# Interface mutations in a nanobody against pyridoxamine 5'-phosphate oxidase

The target was pyridoxamine 5'-phosphate oxidase: MASDDAWRFLEHTRFGRLALSVANEPDIFPINYLAHDGKLLIRTNPGTKLAELTINDTVAFEIDGLAENEAWSVVLKGTARVLESQTEIDAASELPLAPWLKTLKYTFVEITPSSVRGIRFELGTEPERF

The starting nanobody, numbered sequentially along its chain, was: EVQLVESGGGLVQAGGSLRLSCAASGFTFSYFPMYWYRQAPGKQRVVVASIAASGDTMYSNSVKGRFTISRDNAKNTVYLQMNSLKPEDTAVYYCARQSLERLIIGFHWGQGTQVTVSS

The two are predicted to dock like this:
């Protein structure tokens, strides 16, 4: 899959899975996101796994889907940061981003990609074996 | 409340054209990617086209070159122009938006509109 196709799938999807790790202890979260300005933006509740991002900001993010005769998946790797300046928080608040859970308080996480890789499979009759 | 209402289906001869419309309400339409799915009798519902909030379009291989998805954000409407229709395009067509209000991946669906392509 070409890299520009992989980014197009990110723009056509709003839900994915965020993976992070601290001391070789992996964790994974379903999360709503927005592909914006070459980065991913996430609005989430404060105090979730955010402390792990201050220790290890290396993350992976995955989306996948099915079309009529193909399956695809996209894995993005990058670094995450919690937006802390009021200017950045105000700008992020204007973006069309919905919370995973409804709350009055929000924390914004920005993921800067270091790589984006996609895989596309044709679906159909099971391949010949033997 | 999210509502999606499809229209424009019907009976058409092979080689013909139809234009489907989907009127959306209950959300800020311009923020969301929109989809057309179809479900043939006895088959799973599958995506045939999608359009990002930016207007970028993607198509399944079976409809690429024959179908065109478009959106009009001022009218809160997504369209599917279907040309060169084939009997295998016979299905119920659904407009869809990915659900962000639930804890699991899902979609908000319209009621669907029947498209029947006769040989």

None of these binders was made or assayed, so all structures and binding effects are predictions.

## The three CDRs

The starting nanobody served as the template for the first mutant, R102S, which replaced a CDR3 arginine that only grazed target W100. Predicted affinity was about the same, and the template was kept. The serine brushed target F15, while binder L100 lost its packing against target R14. Position 102 appeared to contribute little with either side chain.

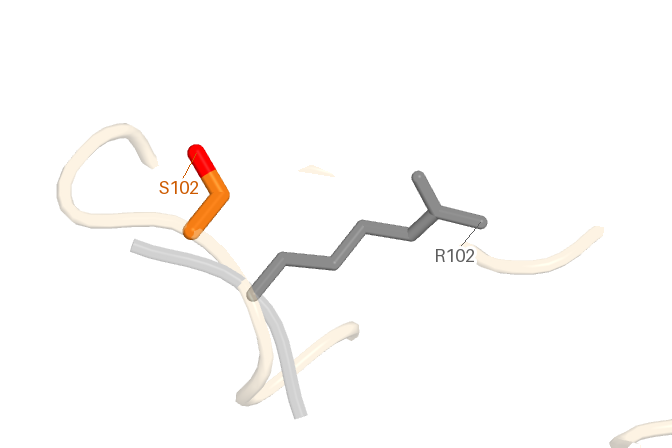
R102S, with the old side chain gray and the new one orange; target residues, blue in close-ups, are too distant to be drawn here. The close-ups each come from a single predicted structure, whose polar contacts are dashed; the description keeps to bonds found in a majority of the models.

M58N altered a CDR2 methionine that lay across R8, F9 and H12 of a target helix. With this mutation, binding was expected to weaken greatly. The mutant could not be placed reliably on the target, so its contacts were unknown. A short, polar side chain probably could not replace the methionine's packing.

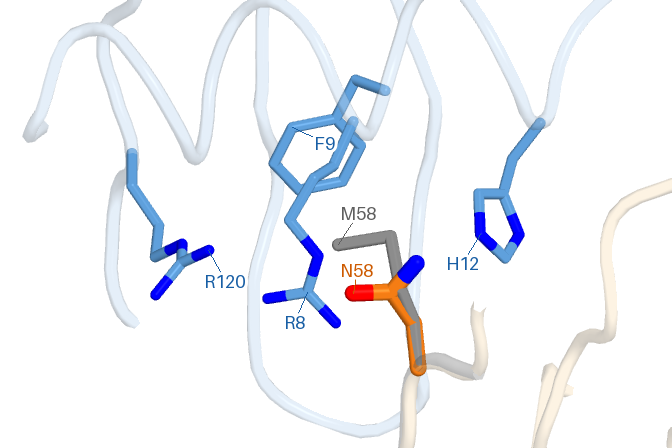
M58N, overlaid on the template's pose, with target R8, F9, H12 and R120.

Y31F and I51N were introduced together. Y31 in CDR1 had rested against target P96, whereas I51 in CDR2 had scarcely reached target H12. The predicted consequence for complex formation was a loss. F31 kept the proline contact and made a backbone hydrogen bond to target R14, and N51 remained marginal. Binder V47 and D56 also gained contacts, so the contacts did not explain the decline, and neither mutation could be singled out.

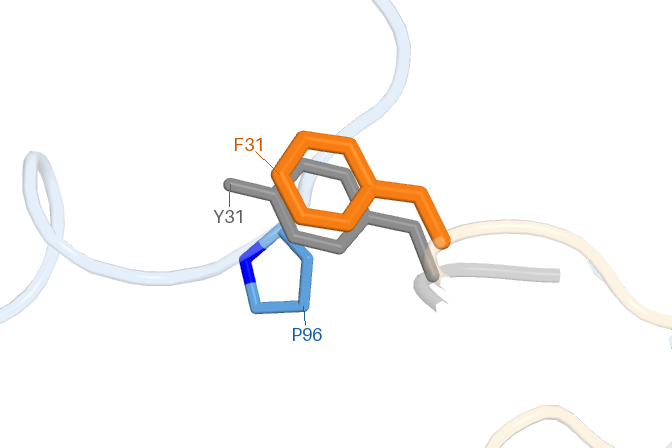
Y31F beside target P96.

A53I enlarged a CDR2 alanine that had no consistent contact with the target. Computed affinity improved, and this mutant became the template. The isoleucine lightly touched target L34 and P96, suggesting that a larger nonpolar side chain reached a hydrophobic patch too distant for alanine.

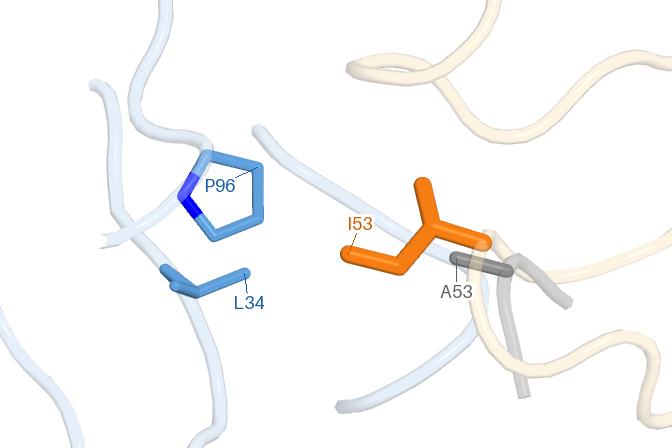
A53I with target L34 and P96.

L100F changed a CDR3 leucine that lay against target R14, N32 and A98. Once it was applied, modelled binding strengthened, and the mutation joined A53I in the template. The phenylalanine sat on F15 and P30, both in target strands. Binder F32 and Q98 also gained contact with target F15, and binder Y31 with target A98. The benefit may therefore have come from a broader resettling of the loops around target F15.

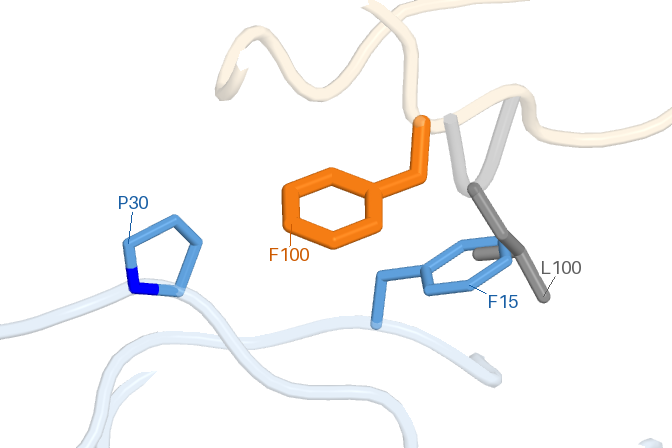
L100F with target F15 and P30, the previous binder overlaid on the new pose.

M58V put a short, branched residue in place of the CDR2 methionine spanning target R8, F9 and H12. For complex formation, the computed result was a loss. Valine retained only the H12 contact. Taken with M58N, this suggested that the position needed length as well as nonpolar character.

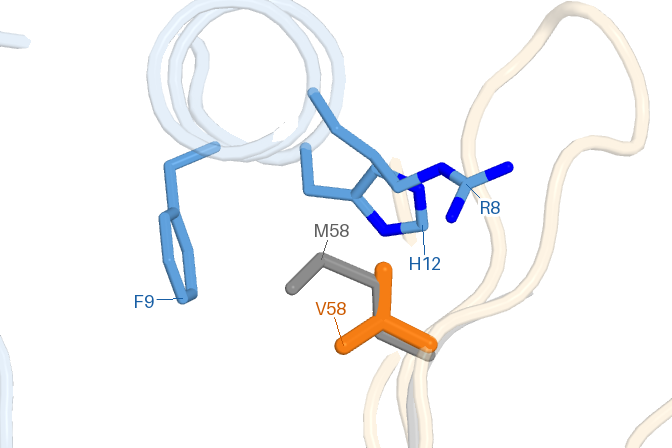
M58V against target R8, F9 and H12.

The next mutant combined F32Y in CDR1 with the reversion F100L in CDR3. Both phenylalanines had touched target F15, and F100 also met target P30. Predicted affinity rose, and both mutations entered the template. Y32 contacted target F15 and A98, while the restored leucine held target F15 and P30, so those contacts did not require a ring at position 100. The tyrosine's extra reach may have helped, although its effect was not tested on this template without the reversion.

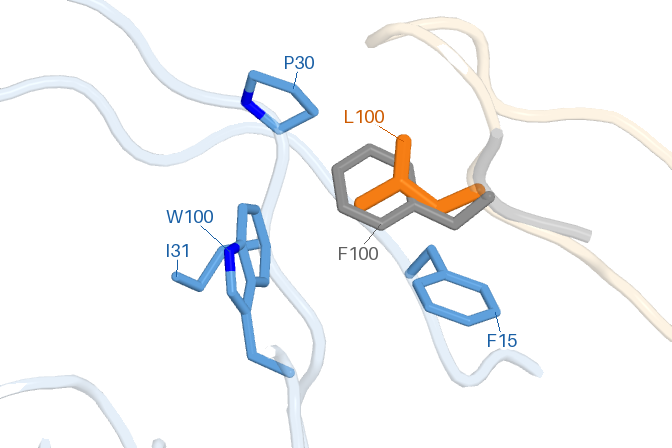
F100L among target F15, P30, I31 and W100.

## Around target H12

A52R replaced a small CDR2 residue lying directly against target H12. With arginine in place, binding was expected to weaken sharply. No dependable model of the complex emerged. A long, positively charged side chain plausibly found too little room against the helix.

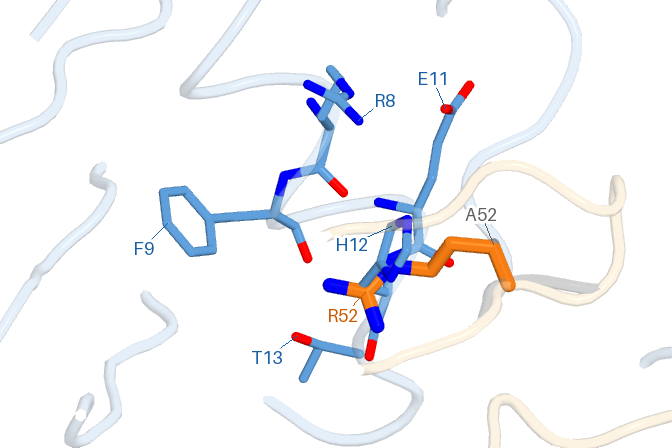
A52R, overlaid on the template's pose, with target R8, F9, E11, H12 and T13.

S50D and S99I changed two serines: S50 in CDR2 had hydrogen-bonded to target H12, and S99 in CDR3 had skimmed target F15. The predicted effect on complex formation was a large loss. D50 still bonded to H12 and also packed against it, while I99 only grazed target N32. However, binder D56 lost its backbone hydrogen bond to H12, binder Q98 left target T13, and binder L100 moved from target F15 to R14 and N32. Added charge or bulk may have disturbed these neighbours, but the two mutations could not be separated.

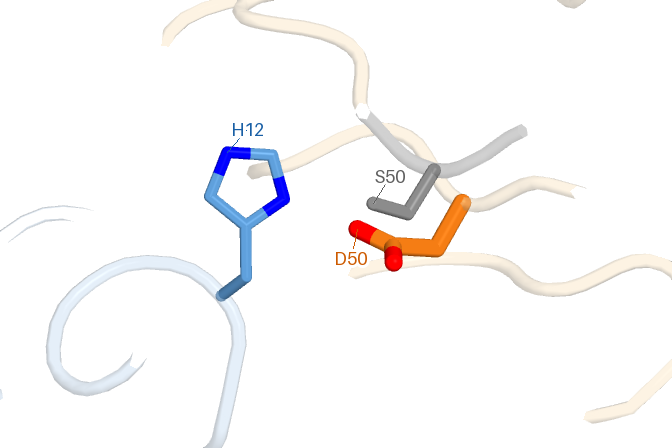
S50D next to target H12.

## The strand surface under CDR3

I105L exchanged one isomer for another at a CDR3 position that covered target F15, G16, R17 and P30. Modelled affinity worsened. The leucine kept only F15, binder Q98 lost its packing against target T13 and F15, and binder L100 traded target P30 for R14. Because the isomers are similarly hydrophobic, the fit of isoleucine's branching was the likely difference.

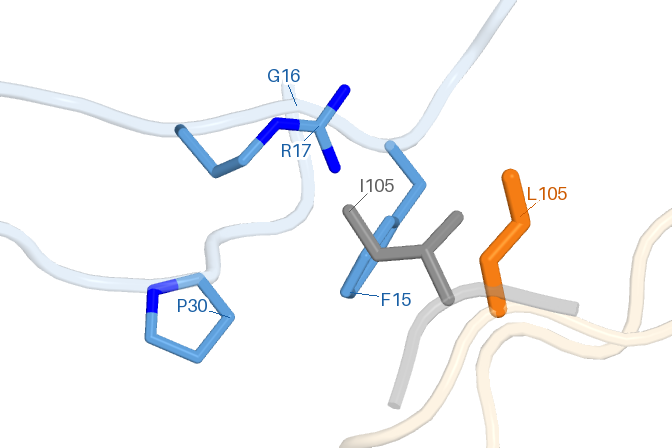
I105L over target F15, G16, R17 and P30.

I105P substituted proline for the same isoleucine on that four-residue patch. When this was applied, binding was predicted to weaken. Proline likewise touched only target F15, and binder L100 shifted from target F15 and P30 to R14 and N32. Proline may have constrained the loop, but the simpler inference was that neither replacement matched the surface as isoleucine did.

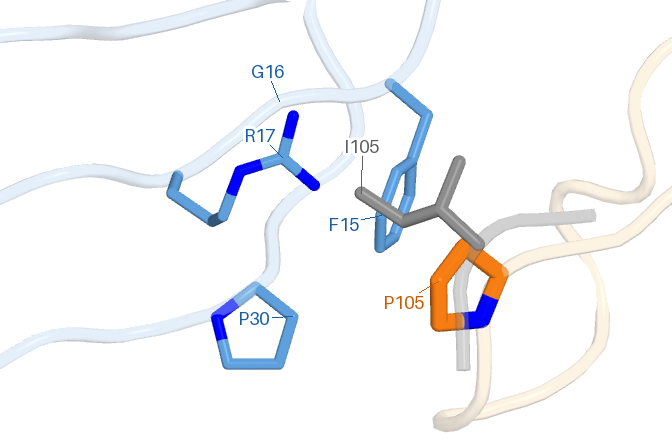
I105P over target F15, G16, R17 and P30.

## The charged helix face and the CDR1 contact

D56R was paired with I105L. In CDR2, D56 had formed a salt bridge with target R8 and two hydrogen bonds to target H12, one through its backbone, while lying near the like-charged target E11. Binder I105 had covered the strand patch. The computed consequence for the complex was a large loss. R56 formed salt bridges with target D4 and E11, but lay against the positive R8 and kept only the backbone bond to H12. L105 again touched only target F15. Since I105L alone had cost less, the charge reversal probably added to the damage despite its new salt bridges.

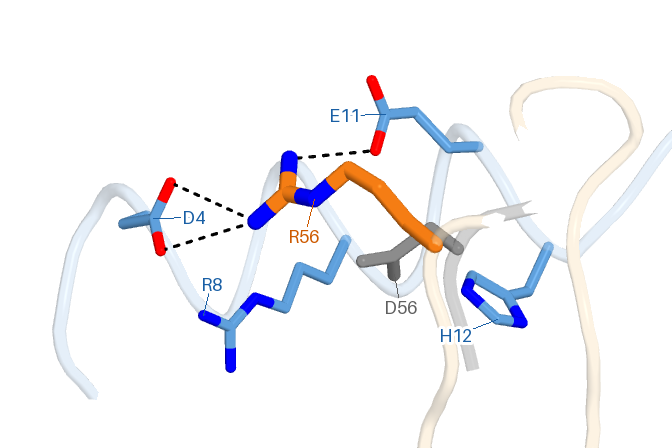
D56R with target D4, R8, E11 and H12.

D56Q gave a longer, neutral side chain to the position that had bonded to target R8 and H12. Predicted affinity fell steeply. Glutamine preserved both hydrogen bonds to H12 and lay against R8, but could not form the salt bridge. That charge pair apparently outweighed any relief from repulsion by target E11.

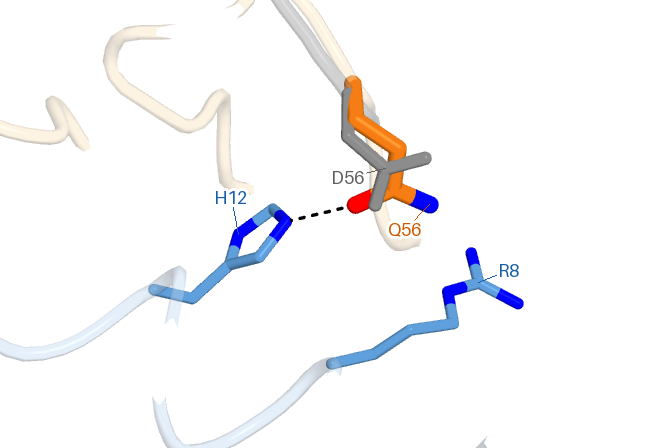
D56Q with target R8 and H12.

Y32L removed the CDR1 ring that rested on target F15 and A98. With leucine there, binding was expected to be far weaker. L32 merely brushed target R14, binder I105 lost target G16 and R17, and binder L100 exchanged target P30 for N32. An aromatic residue here seemed both to engage F15 and to support the placement of CDR3.

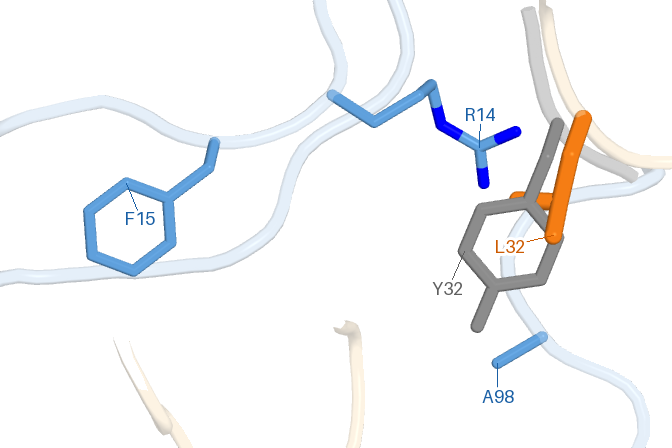
Y32L with target R14, F15 and A98.

D56L put a nonpolar side chain in place of the aspartate linked to target R8 and H12. The modelled outcome for complex formation was a large loss. The binder shifted on the target, with leucine lying against R8 and retaining just the backbone hydrogen bond to H12. As with arginine and glutamine, packing against R8 appeared a poor substitute for pairing with its charge.

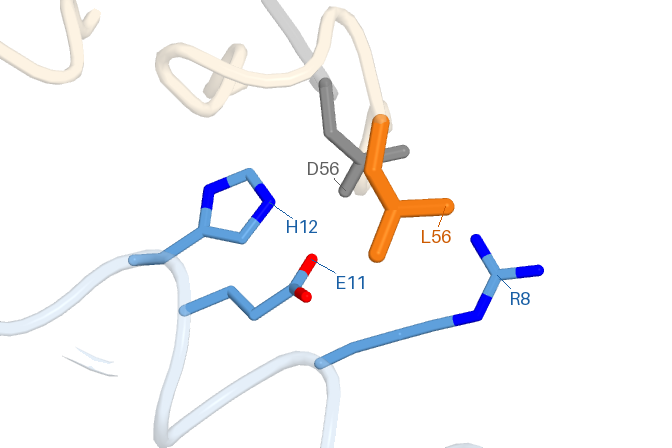
D56L with target R8, E11 and H12.

## The interface as a whole

The best design differed from the start by F32Y and A53I and was predicted, with a confidently modelled interface, to bind far better: EVQLVESGGGLVQAGGSLRLSCAASGFTFSYYPMYWYRQAPGKQRVVVASIAISGDTMYSNSVKGRFTISRDNAKNTVYLQMNSLKPEDTAVYYCARQSLERLIIGFHWGQGTQVTVSS

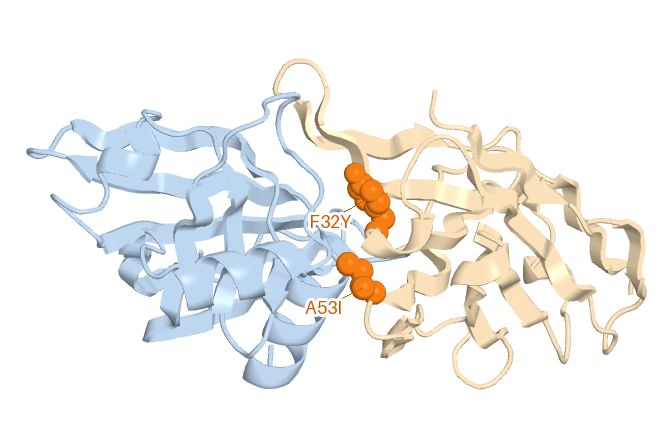
The final complex, with the target pale blue, the binder pale orange and the side chains changed by F32Y and A53I as orange spheres.

The predictions favored a binder that held two neighbouring surfaces. Along the target helix, they favored aspartate at binder position 56 to pair with R8, a long nonpolar methionine at 58 to span R8, F9 and H12, and a small alanine at 52 against H12. Serine at 50 also suited H12, although it was varied only in a double mutant.

Around target F15 and P30, they favored an aromatic residue at binder position 32, preferably tyrosine, with leucine or phenylalanine at 100 and specifically isoleucine at 105. Isoleucine at binder position 53 extended the interface to target P96. The changes to avoid, on these predictions, were removing the negative charge at 56, shortening 58, placing a bulky charged residue at 52, losing the ring at 32 and reshaping 105, even with a substitution as conservative as leucine.